Designing a minibinder against an SbsA Ig-like domain

The target was an SbsA Ig-like domain-containing protein from a candidate division WOR-3 bacterium.

Target sequence: MKRLVFILPAFLLLSCGYKAPPPGKPDINPPQVRITYPQEADTVYRDTSVSFLINDESQIKRVALIINEKTVEVDSVPPFTLPLQLEDIQDSVAIIKVRAVDIWDNTGESKPVKVFRPLMKEEED

Starting binder sequence: GIEDWEKAVIEIEIVVDDREADVDALFYLDKEFNSYVIAISVDMKDKDGKYLTFALYERFDPDEEITFEKFKEIVEELGEDVVKEIIEEE

Modelled complex:
């Protein structure tokens, strides 16, 4: 019986909760990420989710929503969802980005999108 | 009414204009907003053989009961619409 030379160091690295690299050609390019909703200068009137398109040579393992340079949502399980909550748009304006990480750990970010929230003073009952 | 937090998950394969795509979908009733929510991810290859992931979600009024068969129909329609739009942008 033939045995493959066991690549023990690679298995040990992968067993620490790190997903194994896929078989085949390594992808060294960052994912290309585009936000499809909201669009530049849209007003967000209520809680919603960000829609996006990602193009990459390899599959995506997680996505994140970034608002004003802070990561507010992360999702690693398809279907990927990134809630956009009005409470995370604390002023009348916010800058949002979507970050994607592929299965080769390359990271890409969308262009920033400026969104508005209506200026409302809520009356207390 | 409807169950407060009923959830369903499906994975389907579709073909649009000879282009194959995998659609993963999550359906649930959002009790706080009294609306159905469908979140989908569409995975396919573009014309150059690279992977595309398109993610969106939709809210629906709860005017009628959504059966599993209706949910599957909605997911197929949304997936096909996404793939058609992607193809048109190529």
């Amino acid at each position: 019986m033939k045995r493959l030379v066991f690549i023990l160091p690679a298995f040990l690295l992968l067993s620490c909760g790190y997903k194994a690299p896929p078989p085949g050609k390594p992808d060294i390019n960052p994912p290309q990420v585009r936000i499809t909703y909201p669009q530049e200068a849209d007003t967000v009137y209520r809680d919603t989710s960000v829609s996006f398109l990602i193009n990459d040579e390899s599959q995506i393992k997680r996505v994140a929503l970034i608002i004003n340079e802070k990561t507010v949502e992360v999702d690693s399980v398809p279907p990927f969802t990134l809630p956009l909550q009005l409470e995370d748009i604390q002023d009348s304006v916010a800058i949002i980005k979507v970050r994607a990480v592929d299965i080769w750990d390359n990271t890409g970010e969308s262009k920033p999108v400026k969104v508005f929230r209506p200026l409302m003073k809520e009356e207390e009952d | 009414g409807i169950e407060d937090w009923e959830k369903a998950v499906i994975e389907i394969e579709i073909v649009v204009d000879d282009r194959e795509a995998d659609v993963d979908a999550l359906f649930y009733l959002d009790k706080e907003f009294n609306s159905y929510v469908i979140a989908i991810s569409v995975d396919m290859k573009d014309k150059d053989g690279k992977y595309l992931t398109f993610a969106l979600y939709e809210r629906f009024d709860p005017d009628e009961e959504i059966t599993f068969e209706k949910f599957k129909e909605i997911v197929e329609e949304l997936g096909e619409d996404v793939v058609k739009e992607i193809i048109e942008e190529e």

All structures were computed, and each change in binding reflects how a model judged that variant's interface, with nothing measured.

The first variant, A55S, was predicted to be deleterious. The binder's A55, in strand 4, paired backbone to backbone with target F52 and rested against it. Serine kept both contacts and added a hydrogen bond to the backbone of target F80. That bond may not have repaid the cost of moving a hydroxyl out of water and next to an aromatic ring. The starting design remained the template.

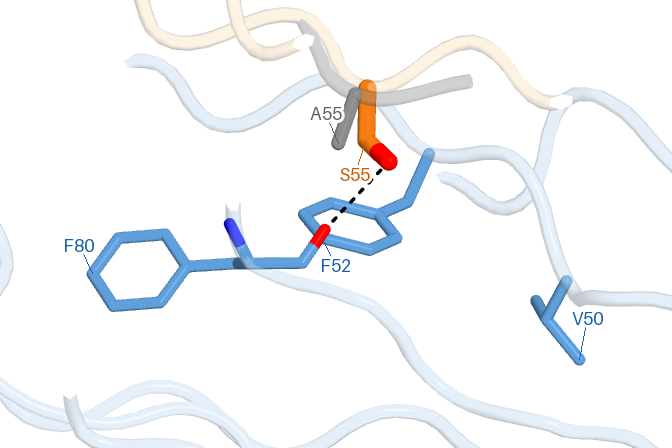
A55S beside target V50, F52 and F80, with the old side chain in gray, the new one in orange and the target's residues in blue. The close-ups each come from a single predicted structure, whose polar contacts are dashed; the discussion ignores those that don't recur across predictions.

K50Q with Y51E came out far behind in the prediction. In the template, binder K50 lay against target E57, while Y51 made backbone hydrogen bonds with target N55 and D56 and covered E57, S58 and Q59. The variant could not be placed reliably on the target. Removing a positive charge and adding a negative one beside two acidic residues is a plausible cause, as is losing the ring.

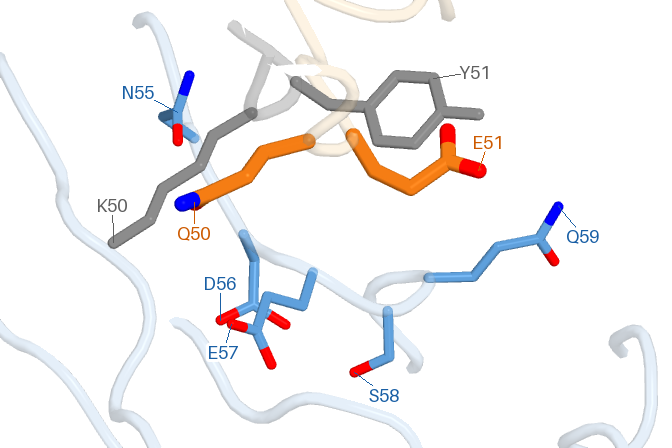
Y51E and K50Q with target residues N55 through Q59.

F54T was computed to be unfavorable. The binder's phenylalanine had reached from strand 4 to target T36 and L53, whereas threonine only grazed target F52 and L53. A short, polar side chain probably left too much of this surface uncovered, and a new contact between binder K50 and target D56 did not compensate.

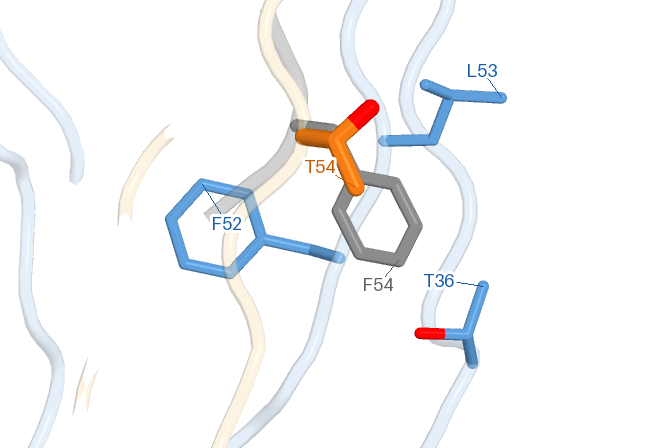
F54T with target T36, F52 and L53.

A39N together with K50H came out ahead in the prediction. Alanine in binder strand 3 had scarcely reached target P79 and T81, but the longer asparagine settled against T81. Histidine kept the lysine's contact with target E57. Elsewhere, binder F33 met target R46, and binder Y57 gained a backbone hydrogen bond with target S51. The fuller interface may explain the gain, though neither edit can be credited alone. Both were carried into the new template.

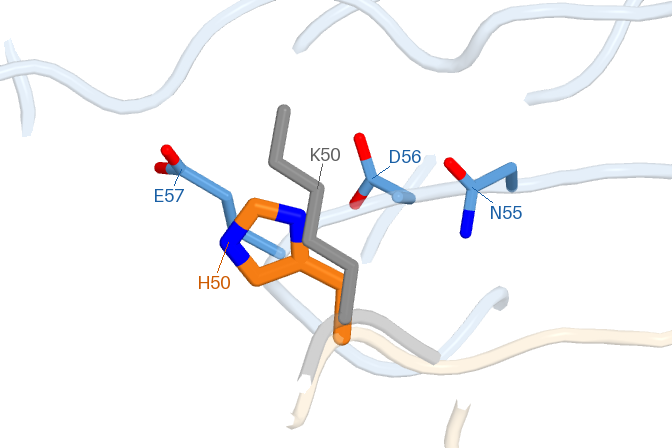
K50H with target N55, D56 and E57.

The pair A55K and E89I was predicted to be strongly deleterious. Lysine retained the contacts with target F52 and added packing and hydrogen bonds at F80 and T81. However, isoleucine in binder helix 2 gave up the salt bridge to target R34. The binder also shifted, separating its N39 from target T81 and its F54 from target T36. Crowding at position 55, the lost charge pair, or both could have been responsible.

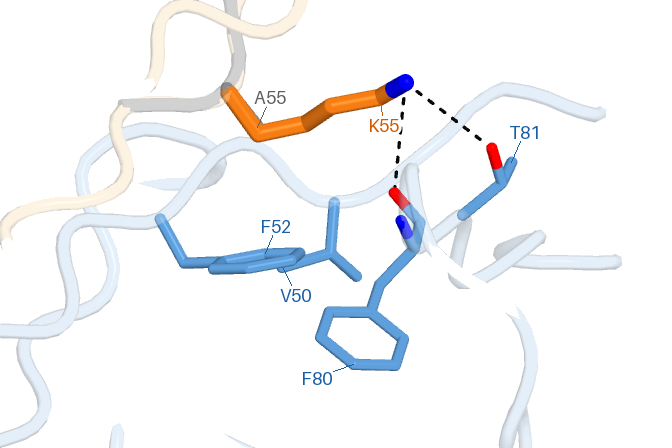
A55K with target V50, F52, F80 and T81, the old binder superimposed on the new pose.

By itself, L52E was computed to be highly unfavorable. The binder's leucine had lain against target N55. Glutamate kept that contact and added a hydrogen bond, but the binder moved and its Y51 lost the backbone hydrogen bond to the same asparagine. A charged group here seems to have disturbed the neighboring bonding, and it may have been costly to shield from water.

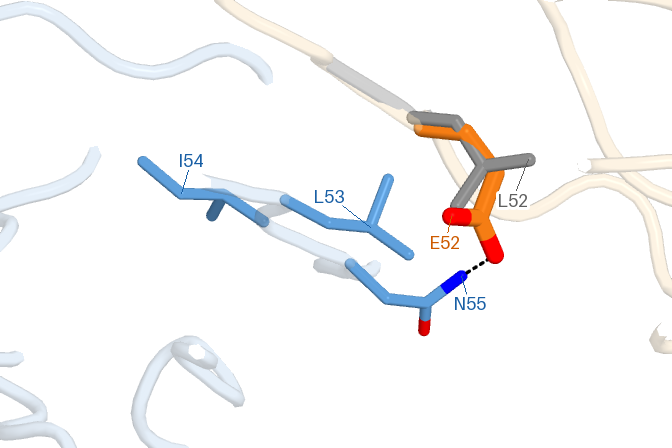
L52E with target L53, I54 and N55.

E32K was predicted to be neutral. In a binder loop, it turned a like-charge approach to target D47 into a salt bridge, and binder F33 also came against D47. Water competes well for charges at the edge of an interface, which may be why the better pairing earned nothing. The edit was not kept.

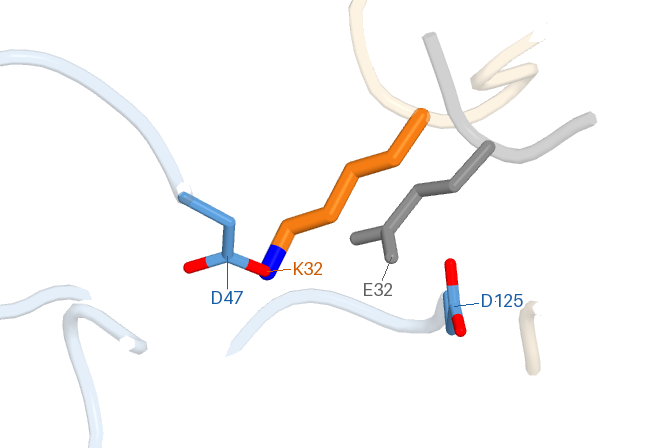
E32K with target D47 and D125.

For D24S, the prediction was about level with the template. Both side chains, in binder strand 2, touched target P79, and a shift in pose moved binder E32 away from target D47. Proline offers no charge to pair with, so the aspartate's charge was apparently dispensable. The template stayed as it was.

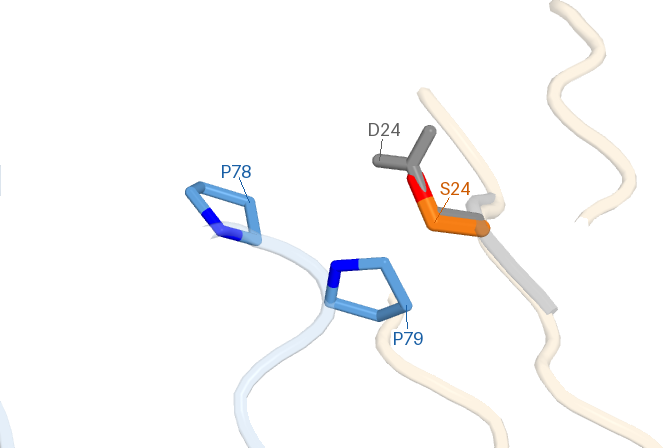
D24S with target P78 and P79.

Combining L52P and E89Q left the design far behind in the prediction. The template's L52 had touched target N55 and its E89 had paired with target R34, but the variant had no dependable binding position. Proline lacks a backbone NH and fits poorly within a strand, so it may have distorted the binder's pairing edge. Glutamine also removed the charge needed for the salt bridge.

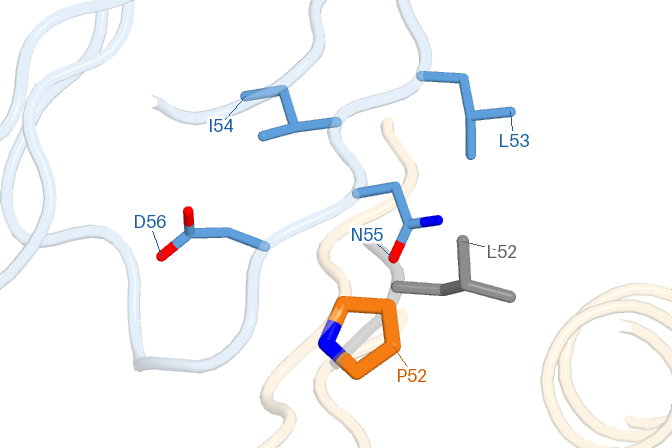
L52P with target residues L53 through D56.

D46Y with L52K was computed to be very unfavorable. Binder D46, in strand 3, had hydrogen-bonded to target N55, while tyrosine found no lasting partner. Lysine still touched N55, but the pose changed, and binder Y51 lost both its bond to target N55 and its contact with target E57. As with L52E, a charge at position 52 accompanied disruption around N55, although here the tyrosine could share the blame.

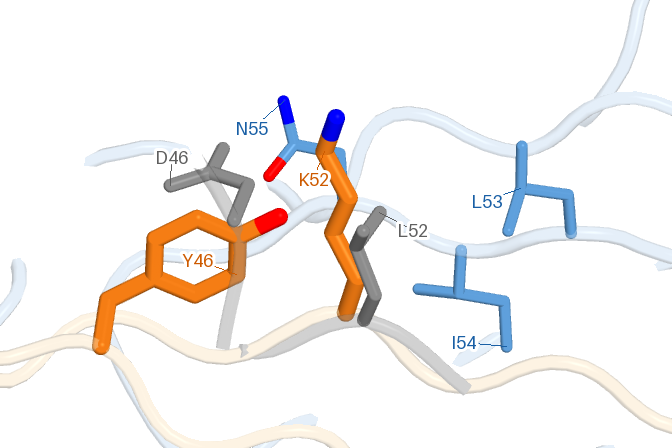
L52K and D46Y with target L53, I54 and N55.

A variant carrying Y51T and R59E was predicted to be markedly deleterious. In a shifted pose, threonine kept only the backbone pairing with target D56, losing the bond to N55 and all coverage of E57 through Q59. At the other end of binder strand 4, glutamate replaced a like-charge contact with target R46 by a salt bridge, but lost the arginine's hydrogen bond to the target D47 backbone. The losses probably outweighed the improved charge pairing.

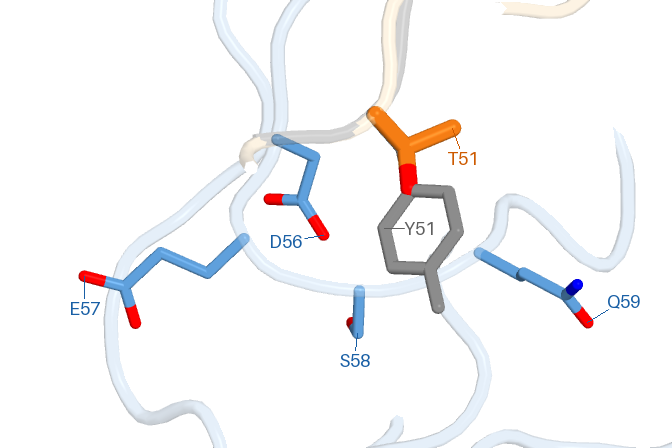
Y51T with target residues D56 through Q59, the old binder superimposed on the new pose.

F54Y and Y57F together were computed to be neutral and were not adopted. The binder moved and its residue 57 lost the backbone hydrogen bond with target S51. Even so, ring 54 still met target T36 and L53, and ring 57 still met target T48 and S49. Preserving those contacts appeared to matter more than which ring carried a hydroxyl.

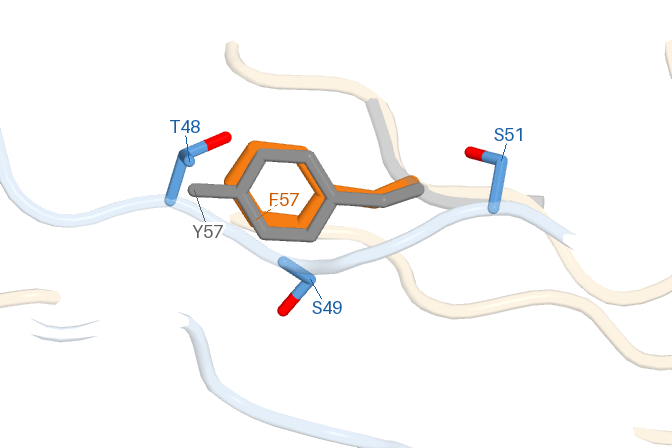
Y57F with target T48, S49 and S51, the old binder superimposed on the new pose.

A25V plus A55L came out well behind in the prediction. Valine in binder strand 2 lost the alanine's faint contact with target P79, while leucine kept the contacts with target F52. These small differences do not explain so large a drop. Limited room at position 55 would fit the serine, lysine and leucine results, though only serine was tried alone.

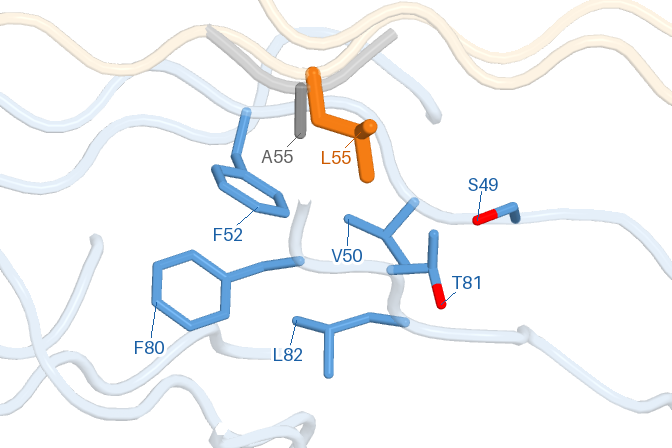
A55L with target S49, V50, F52, F80, T81 and L82.

D46E with Y51F was predicted to be severely deleterious, although both edits were conservative. Glutamate still hydrogen-bonded to target N55, and phenylalanine still paired with target D56 and covered E57 through Q59. The binder shifted, however, and its residue 51 lost the backbone bond to N55. The longer acid or the missing hydroxyl may have upset a closely fitted arrangement.

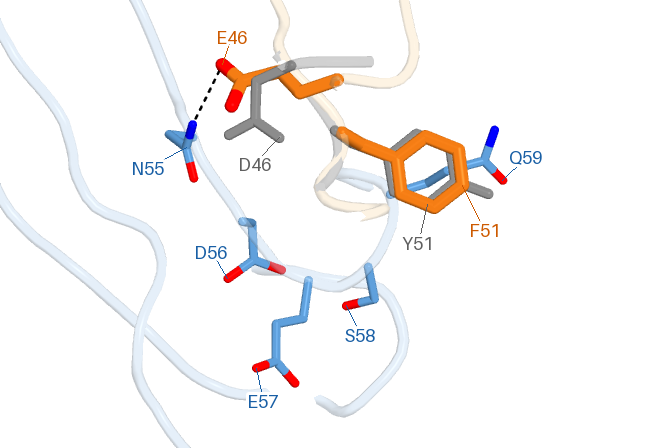
Y51F and D46E with target residues N55 through Q59.

T53V was computed to be favorable. The template's threonine paired backbone to backbone with target I54. Valine preserved that pairing and also nestled against target I60 and F80. Exchanging a hydroxyl for a methyl retained the branched shape that suits strands, and probably matched these nonpolar neighbors better. As the pose adjusted, binder D24 reached target P78 and binder S41 bonded to the target F80 backbone, while binder F54 left target T36. The edit joined the template.

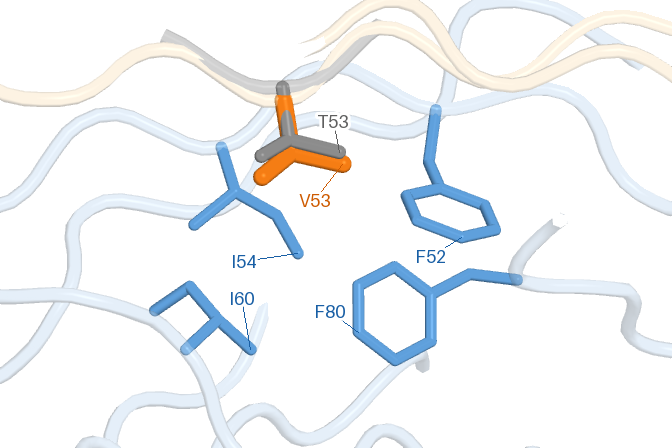
T53V with target F52, I54, I60 and F80.

Y57M was predicted to be beneficial and was also kept. The binder's methionine lay against target T48 and S49, just as tyrosine had, so the contacts give no clear reason for the gain. A slimmer, flexible side chain may have followed this loop more closely than either ring.

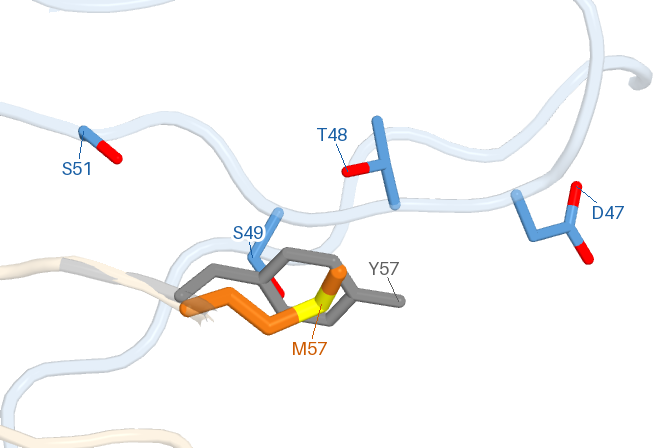
Y57M with target D47, T48, S49 and S51.

The best design overall carried A39N, K50H, T53V and Y57M. It came out far ahead of the start in the prediction, with a confidently modelled interface.

Final binder sequence: GIEDWEKAVIEIEIVVDDREADVDALFYLDKEFNSYVINISVDMKDKDGHYLVFALMERFDPDEEITFEKFKEIVEELGEDVVKEIIEEE

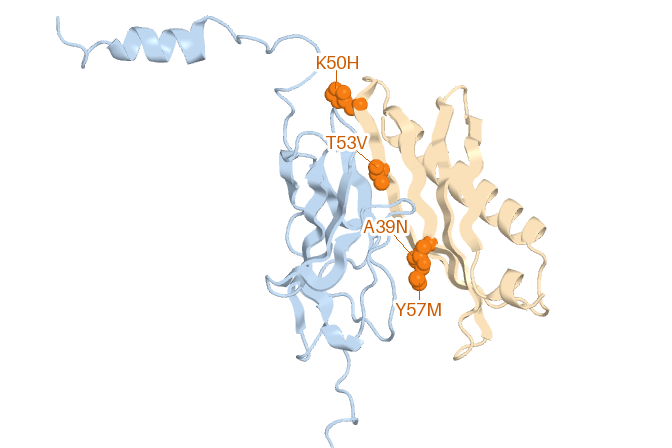
The whole final complex, with the target in pale blue, the binder in pale orange and the side chains that differ from the start as orange spheres.

For this target, the predictions favor an intact binder strand 4, with positions 51, 53 and 55 pairing through their backbones with target D56, I54 and F52. Along that strand, they favor tyrosine at 51, leucine at 52, nonpolar valine at 53 facing target I60 and F80, an aromatic ring at 54, small alanine at 55 and flexible methionine at 57. Binder N39 and H50 were favored as a pair. Binder Y51, D46 beside target N55, and E89 opposite target R34 look worth retaining, though each was changed only alongside another edit.

The predictions argue against charge or proline at binder position 52, a short polar residue at 54, and enlargement at 55. Binder positions 24 and 32 appeared more tolerant. An added hydrogen bond or salt bridge was never enough on its own to improve the prediction, and every variant that lost the backbone bond between binder residue 51 and target N55 fell far behind.